# Fitting a minibinder to a Streptomycetaceae RNA-binding protein

This site poses a problem of mixed chemistry. Aromatic rings, prolines and aliphatic side chains lie beside charged groups, so a binder must cover greasy patches without stranding their polar neighbours. The target was an RNA-binding protein from Streptomycetaceae, possibly a single domain of it, and the binder had 71 residues.

Target sequence: MTDTAEWEAAKRDFPIGHPVTGRIAAVRPFGMFVALPGRPEVIAVLDAISYHPDQDPIPPEQWPGVGEEIGAVVSSHAEHNHQIKLRVG

Starting binder: RIELPNGYFIILLKDEDGYEFYAIFDKNKNLFLAIGRDLEKLLESVVKRYSSKSFRRARYKLPGKYEEVLQ

In silico complex, binder last:
Amino acid sequence: MTDTAEWEAAKRDFPIGHPVTGRIAAVRPFGMFVALPGRPEVIAVLDAISYHPDQDPIPPEQWPGVGEEIGAVVSSHAEHNHQIKLRVG
Amino acid sequence: RIELPNGYFIILLKDEDGYEFYAIFDKNKNLFLAIGRDLEKLLESVVKRYSSKSFRRARYKLPGKYEEVLQ
């Protein structure tokens, strides 16, 4: 878990509602970890439920792959585990 | 496992790094209906979408390694 100072800085750099461009770092059963620019220590996650949340769930075989760039919006700051939550769509 | 009325189960799983997540599993098709890290949000999403025929009929294989969390 990112320490408190790093976490507070991450929240300042990635405010809720702001667009970011990231790169898929890992694909997991529940969604994808995303590398955000400029802060490699920050854990950012695009949960499957947040990947085009106004559509029916997109099959995992249609998700972006590791290394692919994606445009997202910061949807929340998860305080309990210091994670940046993203939304696409 | 928690059994639901329509032959679905709620299953707690973990990925290769120990991140826990919930899945709604259709035992009759042996495939997953929905997944999420927060149970309340997962259930809200399913309830919101359950009127959709394509949602109710969609089934998925989950990517990556995972295993059921045992007590």

The structures were modelled and the binding outcomes estimated by computation; neither was measured. Each trial made one or more substitutions in the current lead, meaning the best binder so far, and was compared with it.

## The strand facing the target's P29, F30 and F33

Trial 1, F21L, was predicted to be very harmful. The binder's F21, on its third strand, had rested against the target's P29 and F30, and with leucine the complex could not be modelled reliably. A flat ring probably covered those cyclic side chains better than a smaller, branched group could.

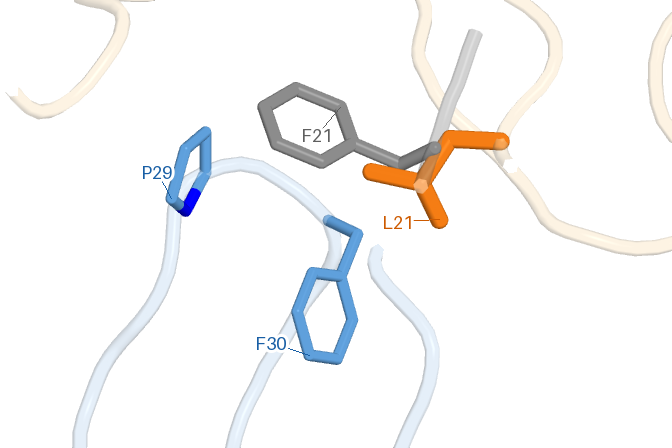
F21L beside the target's P29 and F30, with the old side chain in gray, the new one in orange and target residues in blue. The close-ups each come from a single predicted structure, whose polar contacts are dashed; the text follows the consensus of the predictions, so the two can differ.

In trial 2, Y19F lowered computed binding. The binder's Y19, on the same strand, had lain against the target's F30 and F33, and the variant had no trustworthy placement. Only a hydroxyl was removed, and it had shown no hydrogen bond to the target, so the contacts left this loss unexplained.

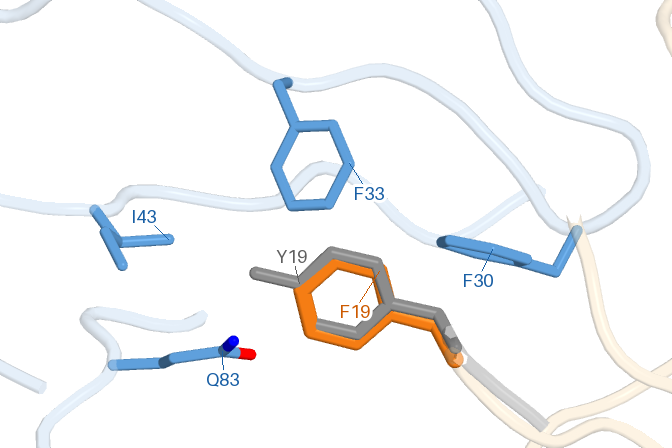
Y19F with the target's F30, F33, I43 and Q83.

Y19L, in trial 3, was expected to hurt. Leucine still touched the target's F30 and F33, so reaching them was not enough. Together with Y19F, this suggested that the position suited the whole tyrosine, ring and hydroxyl alike. The starting binder remained the current lead.

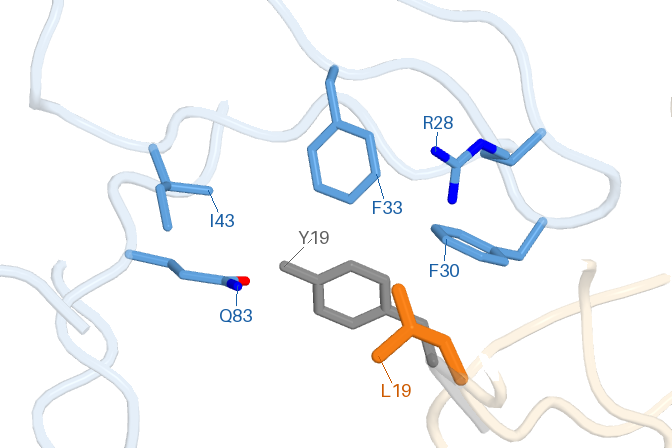
Y19L with the target's R28, F30, F33, I43 and Q83.

## The helix and the loops around it

With K41E in trial 4, computed binding went up, and this variant became the current lead. On the binder's helix, K41 had only grazed the target's I49, whereas glutamate settled against it, presumably through its methylene groups. The binder's R37 also gained contact with the target's V45, and its R49 with P57. The benefit may have come from closer seating, or from less positive charge near the target's K85.

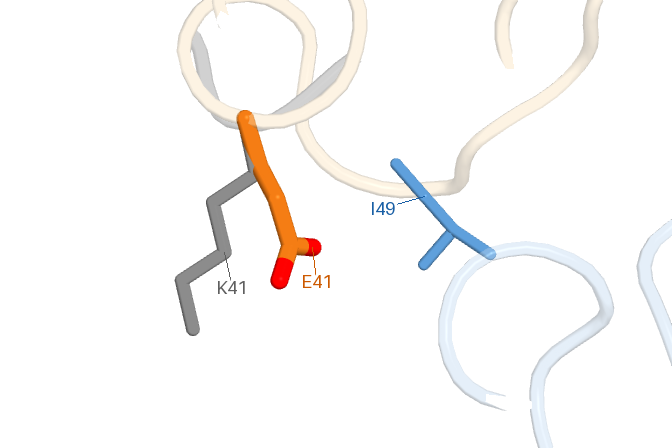
K41E next to the target's I49.

Trial 5, K48H+P63M, was predicted to do great harm. The binder's helical K48 had scarcely reached the target's D54, while its loop residue P63 had nestled among V27, P29, P60 and W63. No dependable complex emerged for the variant. Losing a compact, rigid proline from that hydrophobic cluster was the likelier cause, although the substitutions were not tested separately.

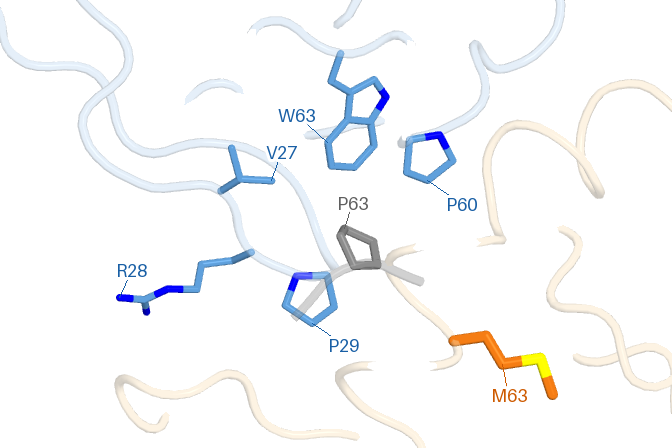
P63M, with the variant laid onto the earlier design's pose, among the target's V27, R28, P29, P60 and W63.

Computed binding fell steeply in trial 6, with R37G+L42K. In the current lead, the binder's loop residue R37 lay against the target's F30 and V45, formed a salt bridge with D47 and hydrogen-bonded to Q83, though it sat near the similarly charged K85. Glycine kept none of this. On the helix, L42 had just brushed the target's I49; lysine leaned on it and paired with D47. But the binder shifted, and its D15 and I35 lost the target's F30. A new salt bridge apparently could not make up for the wider disruption.

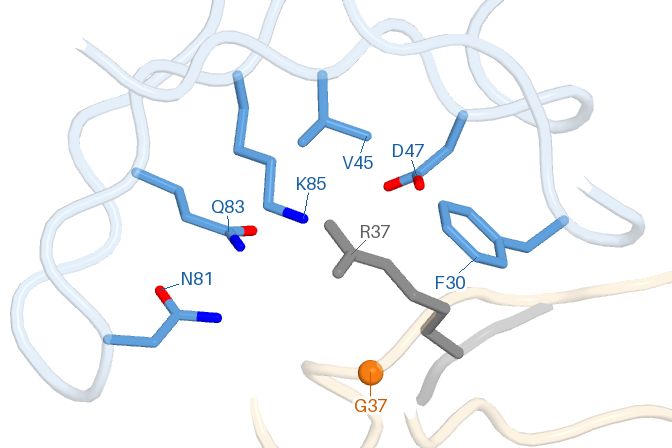
R37G with the target's F30, V45, D47, N81, Q83 and K85.

## The strand and loops facing the target's F30, P29 and P57

Trial 7, I35V, was expected to help and was carried forward alongside K41E. On the binder's fourth strand, I35 had pressed against the target's F30, A48 and W63. Valine, one carbon smaller, only skimmed P29, F30, A48 and I49. The contacts did not explain the gain, though valine keeps the branching that suits a strand and may have eased crowding.

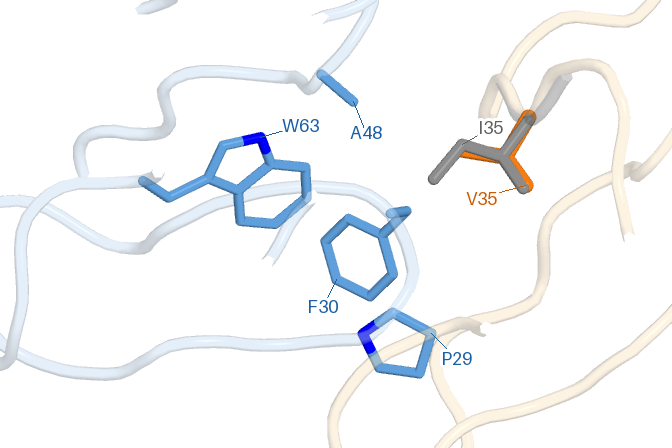
I35V with the target's P29, F30, A48 and W63.

L62T, in trial 8, sent computed binding sharply down. The binder's loop residue L62 had covered part of the target's P29, and the threonine variant could not be placed with confidence. A shorter side chain carrying a hydroxyl was probably a poor partner for proline's nonpolar ring.

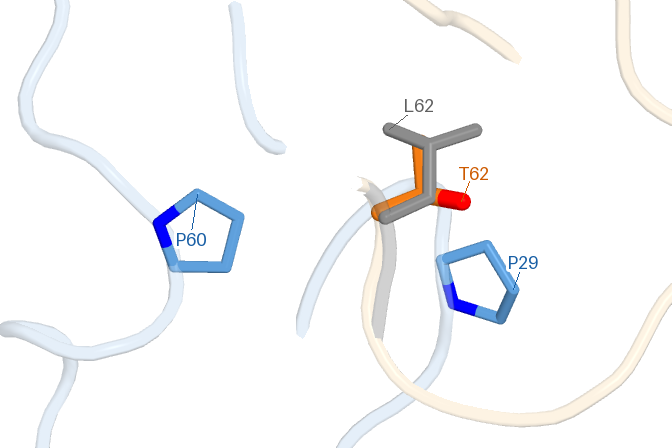
L62T near the target's P29 and P60.

In trial 9, F55A+Y60A was expected to hurt badly. Both binder loop residues had touched the target's P57, and Y60 had also reached P60. Neither alanine held a lasting contact, and a new salt bridge from the binder's R59 to the target's E61 did not compensate. Aromatic faces pack well against proline, so losing them plausibly mattered, but each ring's share was unknown.

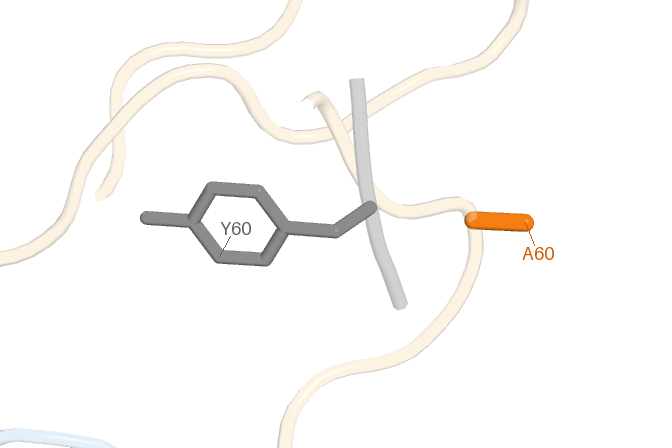
Y60A, with the old binder laid onto the new pose and no target residue close enough to be drawn.

## Around the target's D47 and I49

Trial 10, G36N+R37Q, was predicted to be helpful, and both substitutions entered the current lead. On the binder's fourth strand, G36 had made no stable contact, whereas asparagine reached the target's I49. Next door, Q37 gave up arginine's salt bridge and its contact with the target's V45, but stayed on F30 and hydrogen-bonded to D47 and Q83. A neutral amide could serve those polar partners without repelling K85, which may have contributed, although neither substitution could be credited alone. Elsewhere, the binder's V35 gained the target's F30 and its A58 gained P57, while its E41 left I49 and its F55 left P57.

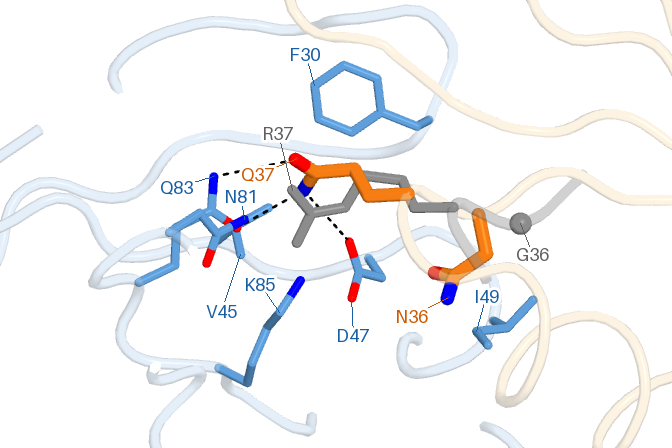
G36N+R37Q with the target's F30, V45, D47, I49, N81, Q83 and K85.

## Aromatic positions and their surroundings

Y19D+S45A, in trial 11, brought a large drop in computed binding. At binder position 19, aspartate kept the target's F30 and formed a salt bridge with R28, but no longer reached F33. On the helix, alanine touched the target's I49 just as serine had. The binder's Q37 also lost its hydrogen bond to the target's Q83. Given the earlier results at position 19, removing tyrosine was the likelier cause.

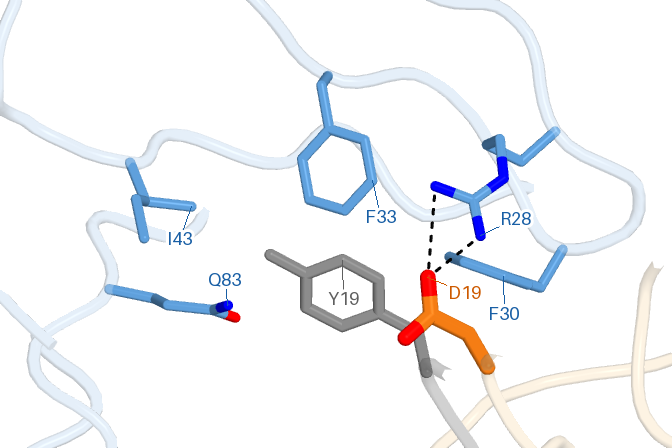
Y19D with the target's R28, F30, F33, I43 and Q83.

Trial 12, F55Y, left computed binding about level and was not adopted. By then the binder's F55 made no persistent contact with the target, and neither did tyrosine, so the added hydroxyl seemingly had little to affect.

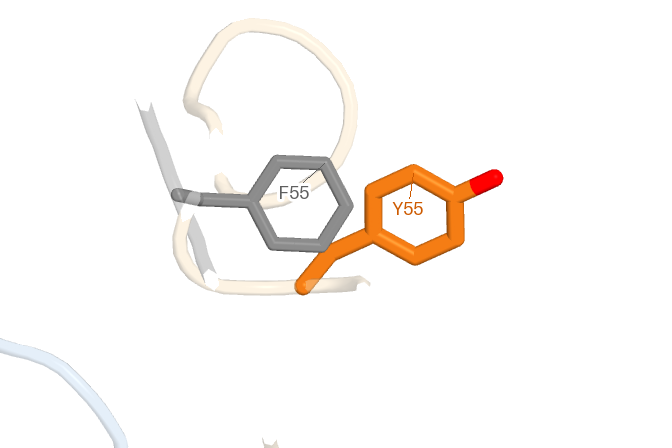
F55Y, with the old binder laid onto the new pose and no target residue near enough to be drawn.

For trial 13, F21W+P63W, the prediction was severe harm. At binder position 21, tryptophan still met the target's P29 and F30. At position 63, it kept the target's V27, P29 and P60 and added R28, but lost the target's W63. The binder's D15 came away from the target's P29 and F30, and its Y66 from P29. One or both bulky rings may have pushed these neighbours off the surface.

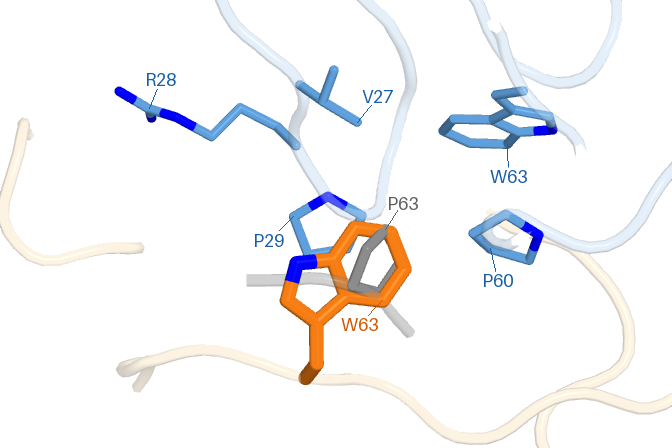
The binder's P63W with the target's V27, R28, P29, P60 and W63.

## The margins of the interface

N36Q+K48G, in trial 14, was expected to hurt substantially. The longer amide at binder position 36 retained the target's I49 and added a hydrogen bond to D47, while glycine removed K48's faint contact with the target's D54. These small changes did not account for the loss. Glycine may have destabilized the binder's helix, but both trials that altered K48 carried a second substitution, leaving its role uncertain.

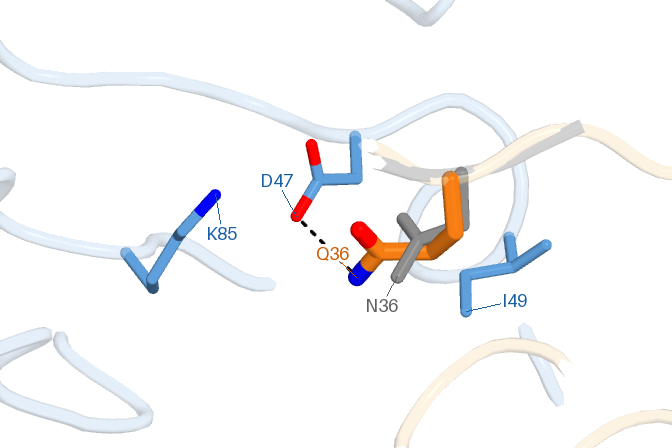
N36Q with the target's D47, I49 and K85.

Trial 15, L39K, was predicted to be harmless but no improvement, and the current lead stood. Neither side chain at this position on the binder's helix consistently touched the target. Around the target's P57, the binder's F55 regained contact as its R49 and A58 lost it, and its S52 hydrogen-bonded to D56, with little net effect.

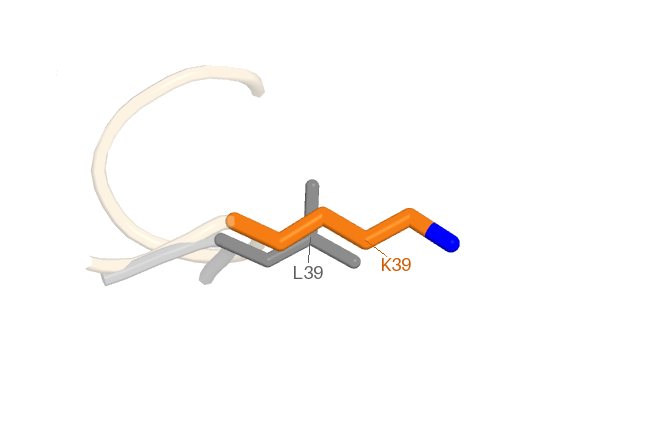
L39K, with no target residue close enough to be drawn.

With E16S in trial 16, computed binding hardly moved, and the substitution was not kept. The binder's loop residue E16 had lain along the target's R28, which serine barely reached. The flanking D15 and D17 already supplied salt bridges to that arginine, probably making the glutamate dispensable.

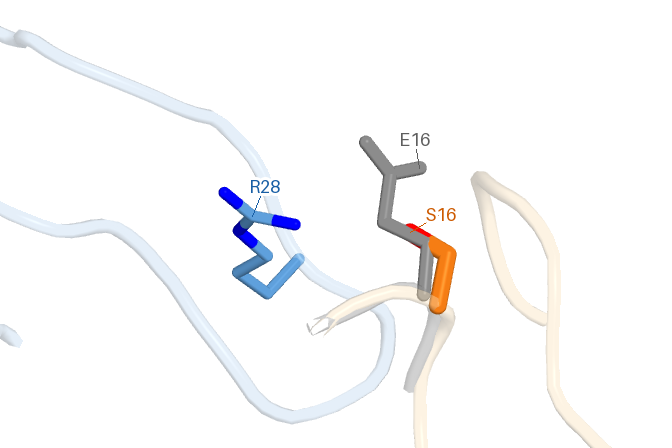
E16S beside the target's R28.

## The interface as a whole

The best design came from trial 10 and carried I35V+G36N+R37Q+K41E. Its predicted binding was far better than that of the starting binder, and its interface was modelled with confidence.

Final binder: RIELPNGYFIILLKDEDGYEFYAIFDKNKNLFLAVNQDLEELLESVVKRYSSKSFRRARYKLPGKYEEVLQ

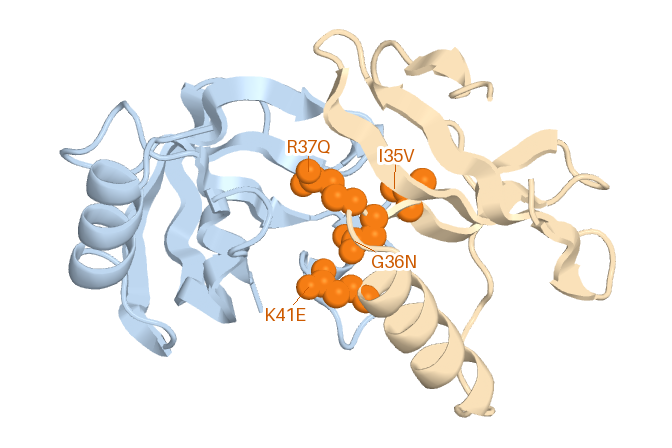
The whole final complex, with the target in pale blue, the binder in pale orange and side chains that differ from the start as orange spheres.

The predictions favored close, well-sized nonpolar cover of the target's P29, F30 and F33, supplied by the binder's Y19, F21 and L62, with the smaller valine preferred at 35. They also supported keeping the binder's P63 among the target's V27, P29, P60 and W63, and an aromatic Y60 against the target's P60, although those positions were only changed in pairs.

Around this core, the models favored neutral amides together at binder positions 36 and 37, facing the target's I49, D47 and Q83, and glutamate over lysine at 41. The binder's acidic D15 and D17 complemented the target's R28, while positions 16, 39 and 55 tolerated the single substitutions tried.

The changes to avoid, by these predictions, were replacing Y19, shrinking F21, putting a short polar residue at 62, crowding the target's P29 with bulky rings, and trading established packing for a new salt bridge.